# Substitutions in a minibinder facing a bacterial thioredoxin-like domain

A loop tyrosine, lying beside a strand edge and a small nonpolar patch, was the most distinctive residue of the site. The target was a bacterial thioredoxin-like fold domain-containing protein, and the binder was a 64-residue miniprotein. Nothing was measured: the structures were computed, and each substitution's effect was inferred from the predicted interface.

Target sequence: MDTPTQRMLKVGKATIGLIGLDIALNNALVNKIPVESISEHLYREIRRQNYIPPGMTETYKAALKREYRKLLGEDVTEDGDLTIRIFGTGCISCNGLRDAVIDAMMKAGIAADIHMIHDPDEIGRHGILATPALMINGKVKMAGIHPTPVQLEAWLLEAAEQ

Starting binder: SLDGLRQEDWRDPVAFYEANRAFFRRHGLETQGMNYMQIAKANPEMVEELFLDFLEHVERVLAQ

Backbone model:
């Protein structure tokens, strides 16, 4: 069963989980969509499955363009937000962990960049011996088992205060 | 068409979202509900405006 991937995007002061953003970004990279048209292109893709307040269209477009520019390797200035990495081969439990982290971020009101790492070579380079694994700001918190919602919230709050 | 949507907690986006998780799941609106909650939570001065806009969105989706 394929579950649409959700990617967290910082929009103003909020962190929003957008369904289909990972897929839209990857397709845009493959199709070499020009930077000058990317914000409109991505906005059209994600609005089908996500809610965007009518008055925030331009704020969303700017955030989408910034994310695409990061993927192109451009040096984009970002806030000092948390970076979360989830390692796994794309199994159901990896998606379940991602969903739990997103839920915990929302309840705690914490902004973070979530990256799903599926490449076995990249997983190995991080020293990950069991999947799924959760890394927050470069520190592995769990490997091979799923954390509880309480653990996730505690780790996120802890990391956000540092 | 908003039958089953609880609006009592509209001033508190988190409470509103939690009270309506079943409604959102039933109608395939889980992501949209979470999107609304996060935006409204981050912009407390705009909560009423954002809420009314979100209700209009939900009505449009359910009318299809």
């Amino acid at each position: 069963m394929d579950t649409p991937t959700q990617r967290m995007l910082k929009v103003g002061k909020a962190t929003i989980g957008l369904i289909g953003l990972d897929i839209a970004l990857n397709n845009a990279l493959v199709n070499k969509i020009p930077v000058e048209s990317i914000s409109e292109h991505l906005y059209r893709e994600i609005r089908r499955q996500n809610y965007i307040p009518p008055g925030m269209t331009e704020t969303y477009k700017a955030a989408l363009k910034r994310e695409y520019r990061k993927l192109l390797g451009e040096d984009v200035t970002e806030d000092g937000d948390l970076t979360i990495r989830i390692f796994g081969t794309g199994c159901i439990s990896c998606n379940g962990l991602r969903d739990a982290v997103i839920d915990a971020m929302m309840k705690a009101g914490i902004a973070a960049d979530i990256h799903m790492i599926h490449d076995p070579d990249e997983i190995g380079r991080h020293g990950i011996l069991a999947t799924p694994a959760l890394m927050i700001n470069g520190k592995v918190k769990m490997a091979g088992i799923h954390p509880t919602p309480v653990q996730l919230e505690a780790w996120l709050l802890e990391a956000a205060e540092q | 068409s908003l039958d089953g949507l609880r609006q009592e907690d509209w001033r508190d986006p988190v409470a509103f979202y939690e009270a309506n998780r079943a409604f959102f799941r039933r109608h395939g609106l889980e992501t949209q509900g979470m999107n609304y909650m996060q935006i409204a939570k981050a912009n407390p001065e705009m909560v009423e405006e954002l809420f009314l806009d979100f209700l209009e969105h939900v009505e449009r989706v359910l009318a299809q």

Helices 2 and 3 of the binder surrounded that tyrosine, target Tyr51, and helix 2 also crossed the target strand carrying Ile16, Gly17 and Ile19. Each mutant was built on, and compared with, the best design so far, called the template.

## The nonpolar patch and the flanks of Tyr51

Y36F/I39R altered Tyr36, which lay against target Tyr51, and Ile39, which touched target Ile16, Pro53 and Met56. The pair was predicted to disfavor binding strongly, and no reliable complex emerged. A charge on this nonpolar patch was the likelier cause, although the lost hydroxyl at position 36 may have contributed.

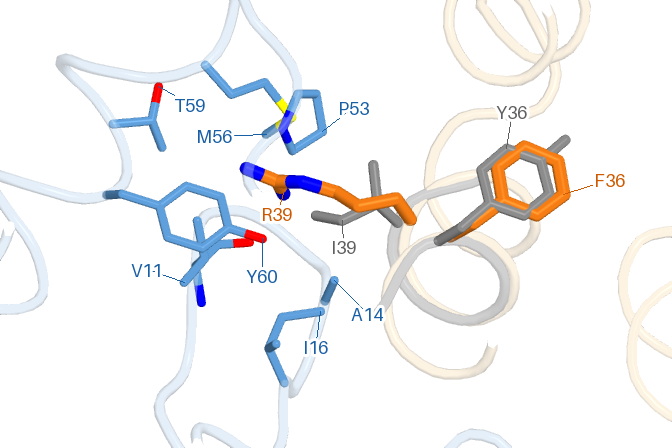
Y36F/I39R overlaid on the template pose near target Ile16, Pro53 and Met56, with old side chains gray, new ones orange and target residues blue. The close-ups each come from a single predicted structure, whose polar contacts are dashed; the text counts only contacts that most of the models share.

R21Y/Q32E replaced Arg21, which had no consistent target contact, and Gln32, which rested on target Tyr51. These substitutions seemed to hurt predicted binding badly, leaving the binder's placement uncertain. A carboxylate may have been unwelcome beside the target loop's carbonyl oxygens, or Tyr21 may have disturbed the binder itself.

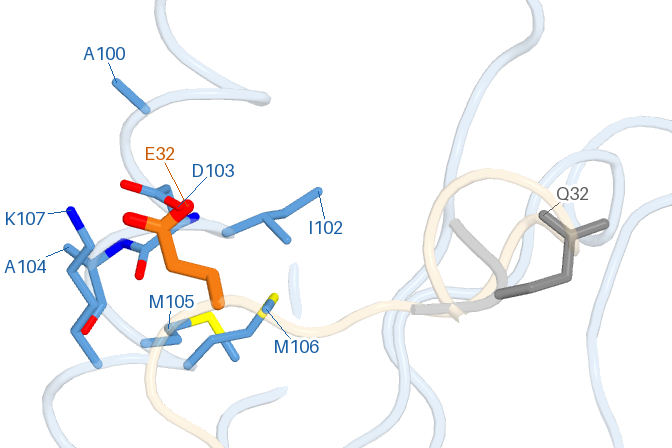
Q32E overlaid on the template pose, with target Ala100 and Ile102 through Lys107.

T31F/F54L changed Thr31, which touched target Ile19, and Phe54, which contacted target Tyr51 and hydrogen-bonded to it through the binder backbone. Modelled recognition was much poorer. Phe31 reached target Pro4 and Gln6 as well as Ile19, but Leu54 only grazed Tyr51. The added contacts apparently could not replace an aromatic neighbor for that tyrosine.

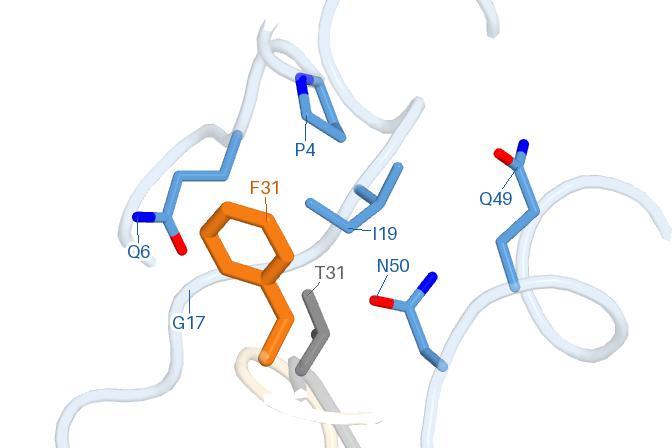
T31F with target Pro4, Gln6 and Ile19.

I39L/A42V varied Ile39, on the nonpolar patch, and Ala42, which lay against target Lys13 and Ala14. The predicted influence on binding was about neutral. Leu39 kept the patch contacts and added target Tyr51, Val42 kept the alanine's partners, and hydrogen bonds around the target loop were reshuffled. The patch seemed to accept either aliphatic isomer. The template was retained.

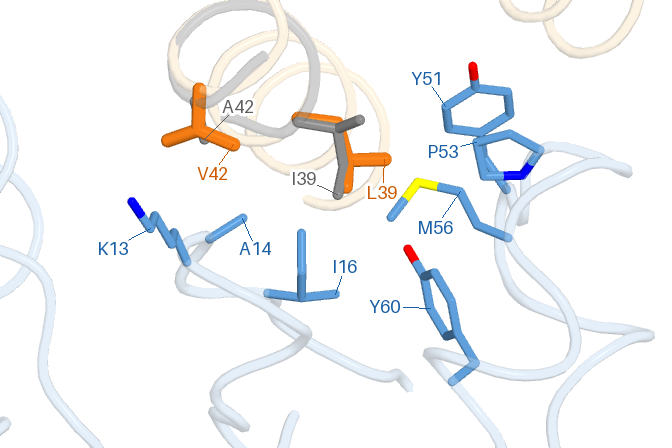
I39L/A42V with target Lys13, Ala14, Ile16, Tyr51, Pro53 and Met56.

In D53N/F54Y, the residues replaced were Asp53, which touched target Pro54, and Phe54, beside target Tyr51. The changes seemed to matter little for predicted binding and were not kept. Both new residues reproduced the old contacts, suggesting that shape counted for more here than the charge or the added hydroxyl.

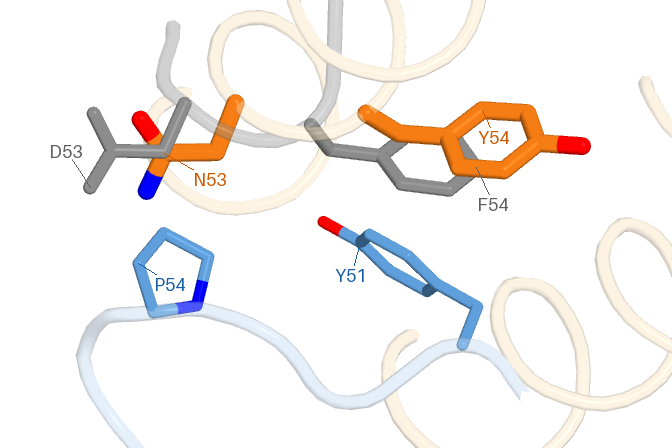
D53N/F54Y with target Tyr51 and Pro54.

## Position 32 and the approach to the target loop

T31D/Q32L replaced Thr31, next to target Ile19, and Gln32, next to target Tyr51. In this mutant, computed recognition was poorer. Asp31 still touched Ile19, and Leu32 met target Asn50 and Tyr51. Binder Asp53 gained a hydrogen bond to Tyr51, while the Phe54 backbone lost one. Either a charge against isoleucine or a nonpolar group against the polar loop could have been responsible.

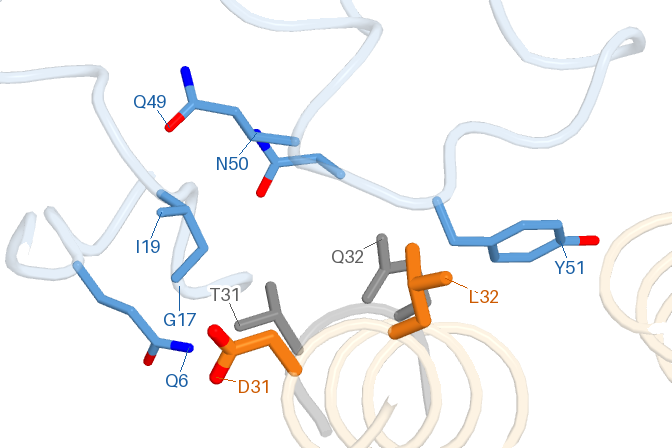
T31D/Q32L with target Ile19, Gln49, Asn50 and Tyr51.

E18N/Q32L combined the same replacement of Gln32 with one at Glu18, a helix 1 residue without steady target contact. It was predicted to disfavor binding. Asn18 stayed off the interface, Leu32 again met target Asn50 and Tyr51, and binder Ile39 lost touch with target Pro53. A second decline involving Leu32 suggested that this position preferred a polar side chain.

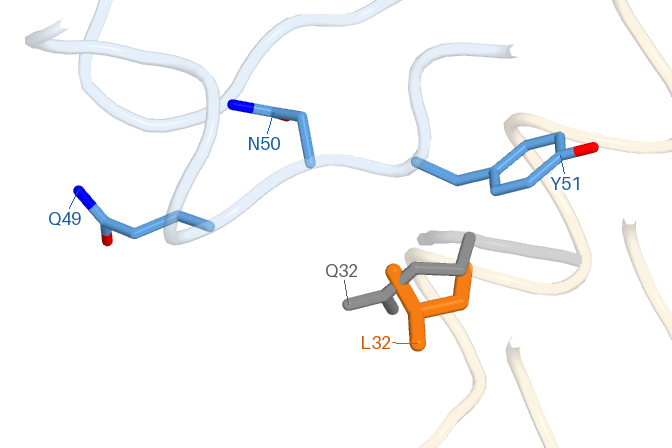
Q32L with target Gln49, Asn50 and Tyr51.

Q32R/A42G exchanged Gln32, on target Tyr51, and Ala42, on target Lys13 and Ala14. The pair seemed to help predicted binding and became the template. Arg32 hydrogen-bonded to the backbone of target Arg48 and lay along Gln49 and Tyr51, whereas Gly42 made almost no contact. Binder Asp53 also replaced the Phe54 backbone as a hydrogen-bond partner of Tyr51. A long donor reaching a carbonyl at the end of the target helix plausibly explained the gain, though neither substitution was tested alone.

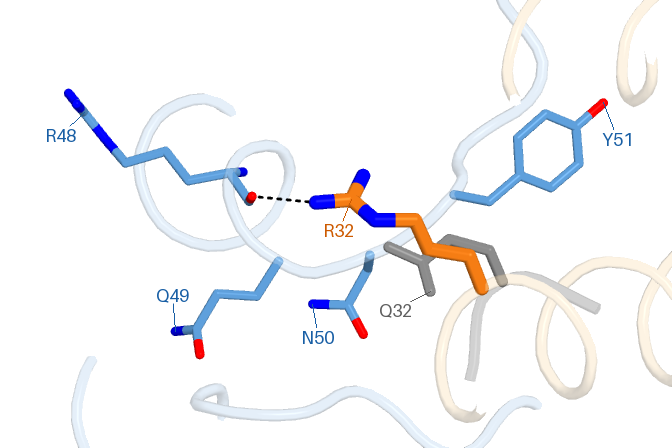
Q32R with target Arg48, Gln49, Asn50 and Tyr51.

## The strand edge and helix 3

Q38N/D53N altered Gln38, which in this template touched target Ile16 and hydrogen-bonded to the Gly17 backbone, and Asp53, which contacted target Tyr51 and Pro54. Predicted recognition was far poorer, with no dependable binding mode. Since Asn53 had been tolerated earlier, the shorter amide at position 38 probably fell short of the strand, although Asp53 had since acquired its bond to Tyr51.

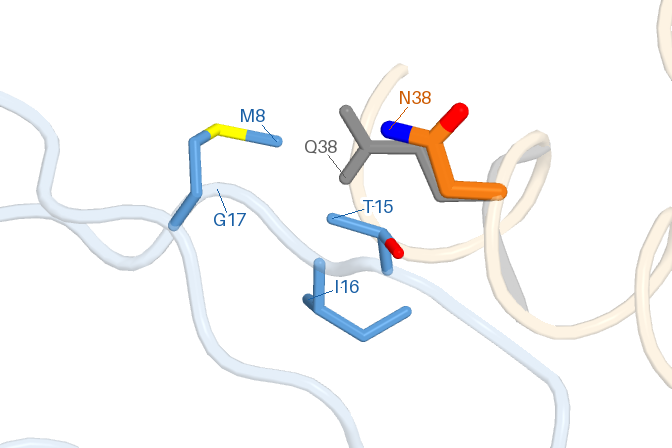
Q38N overlaid on the template pose, with target Met8, Thr15, Ile16 and Gly17.

N35I/D53V replaced that same Asp53 together with Asn35, which hydrogen-bonded to the backbones of target Gly17 and Tyr51. This combination was expected to disfavor binding severely, and the model found no convincing arrangement. Isoleucine could not bridge strand and loop with hydrogen bonds, and valine removed another polar contact, so both may have contributed.

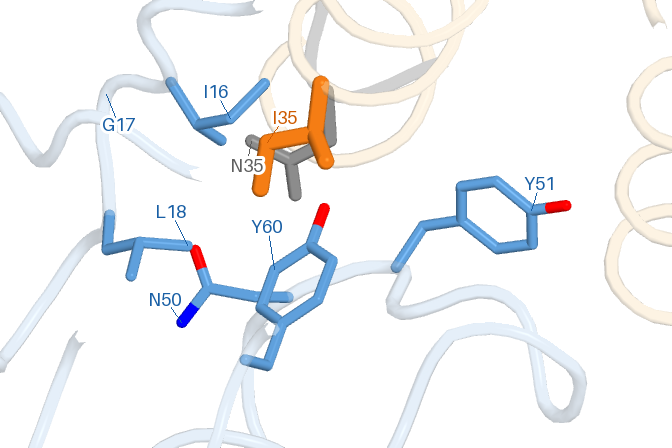
N35I overlaid on the template pose, with target Ile16, Gly17, Asn50 and Tyr51.

M46L/H57Y changed Met46, a loop residue with no regular target contact, and His57, which lay against target Tyr51. The substitutions seemed to help modelled binding and were carried forward. Leu46 remained away from the target, and Tyr57 kept the contact with Tyr51. Binder Arg32 gained a hydrogen bond to the target Gln49 backbone, while Asp53 released Tyr51. The larger ring may have covered the target tyrosine better, but the contacts did not settle the cause.

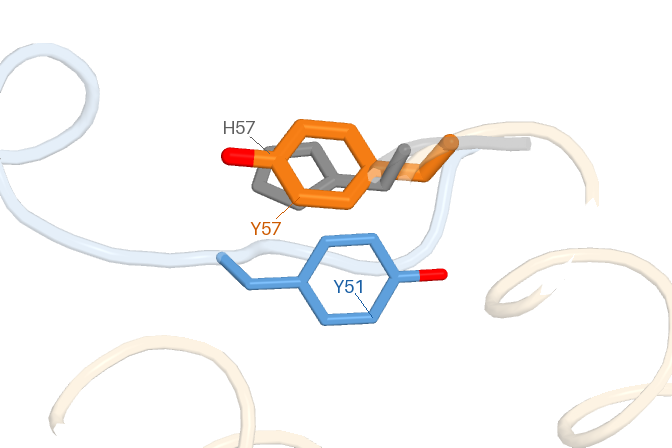
H57Y with target Tyr51.

## The bridge between strand and loop

R32H/N43K replaced Arg32, bonded to the backbones of target Arg48 and Gln49, and Asn43, which only brushed target Ala14 and Met56. Computed recognition was much poorer. Lys43 settled against Met56, and His32 kept the Gln49 bond and touched Asn50 but lost Arg48 and Tyr51. Binder Asn35 also lost its hold on Tyr51. Histidine was probably too short to reproduce the arginine's interactions.

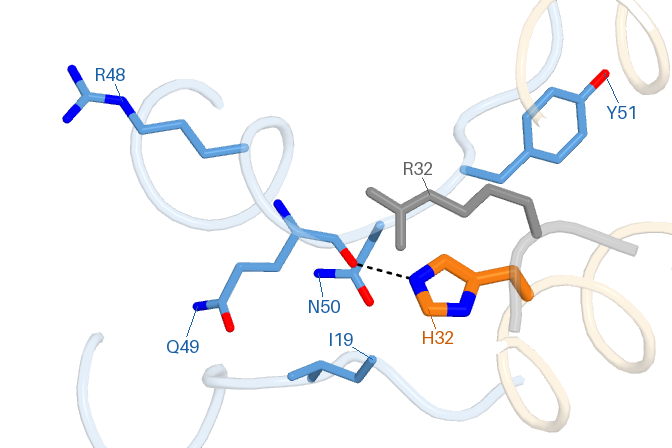
R32H with target Arg48, Gln49, Asn50 and Tyr51.

N35Y/L50F enlarged Asn35, the bridge between target Gly17 and Tyr51, and Leu50, which rested on target Pro53. The mutant was predicted to disfavor binding heavily and yielded no credible complex. A ring at position 35 likely crowded the space between strand and loop while removing the amide, and Phe50 may have added to the crowding.

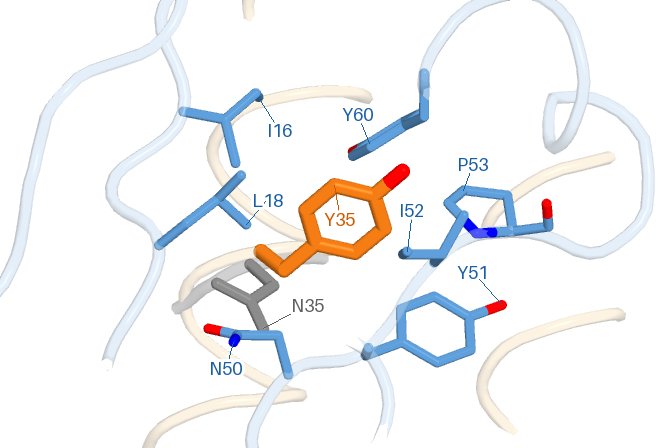
N35Y overlaid on the template pose, with target Ile16, Leu18, Asn50, Tyr51 and Pro53.

Q38V/D53A shortened Gln38, which engaged target Ile16 and Gly17, and Asp53, now touching only target Pro54. This seemed to hurt predicted binding greatly, and the docking became uncertain. Valine could not hydrogen-bond to the strand, consistent with a need for glutamine's reach and polarity. Position 53 had changed in both Gln38 mutants, however, so its share remained unknown.

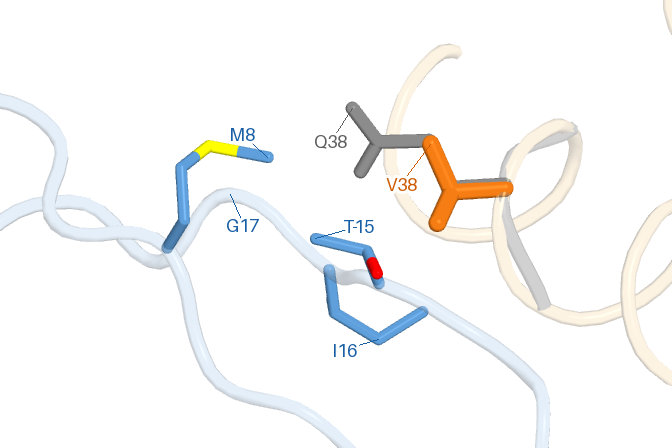
Q38V overlaid on the template pose, with target Met8, Thr15, Ile16 and Gly17.

N35Q/F54Y modified the bridging Asn35 and Phe54, which lay against target Tyr51. Modelled recognition was better, and the mutant became the template. Gln35 kept the bonds to the target Gly17 and Tyr51 backbones, added one to Asn50 and touched Ile16. Tyr54 restored the binder's backbone hydrogen bond to Tyr51. Because F54Y had been part of a neutral pair, the longer amide was the likelier source of the gain, though it was not isolated.

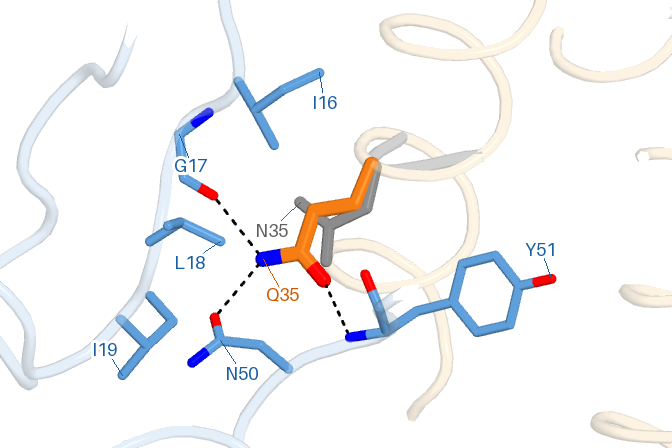
N35Q with the previous binder overlaid on the new pose, beside target Ile16, Gly17, Asn50 and Tyr51.

Q35L/Y54L replaced Gln35, bonded to target Gly17, Asn50 and Tyr51, and Tyr54, which flanked Tyr51. The pair was predicted to disfavor binding sharply, and no trustworthy complex formed. It removed both the bridging amide and an aromatic ring, and the result agreed with the earlier losses involving Ile35 and Leu54.

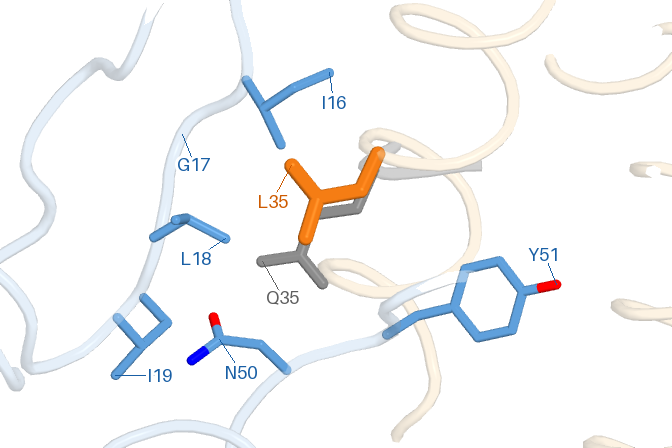
Q35L overlaid on the template pose, with target Ile16, Gly17, Asn50 and Tyr51.

## What the target wants from a binder

The best design carried Q32R/N35Q/A42G/M46L/F54Y/H57Y. Its interface was modelled with confidence, and its predicted binding was far better than that of the starting design.

Final binder: SLDGLRQEDWRDPVAFYEANRAFFRRHGLETRGMQYMQIAKGNPELVEELFLDYLEYVERVLAQ

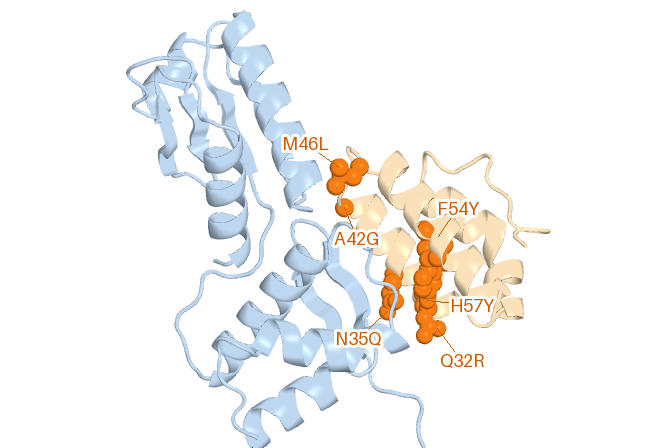
The final complex, with the target pale blue, the binder pale orange and the side chains that differ from the start as orange spheres.

The predictions favored aromatic residues around target Tyr51, supplied by binder Tyr36, phenylalanine or tyrosine at 54, and tyrosine at 57. They also favored long hydrogen-bond donors directed at the target backbone: arginine at 32 for Arg48, glutamine at 35 spanning Gly17 and Tyr51, and glutamine at 38 for Gly17. Isoleucine or leucine at 39 suited the patch formed by target Ile16, Pro53 and Met56. At the margins, binder Thr31, Leu50 and Asp53 covered target Ile19, Pro53 and Pro54, respectively.

The predictions argued against a charge at 39; glutamate, leucine or histidine at 32; aliphatic or aromatic residues at 35; shorter side chains at 38; and leucine at 54. Because every mutant carried two substitutions, these preferences were inferences, best supported where they recurred at positions 32, 35, 38 and 54.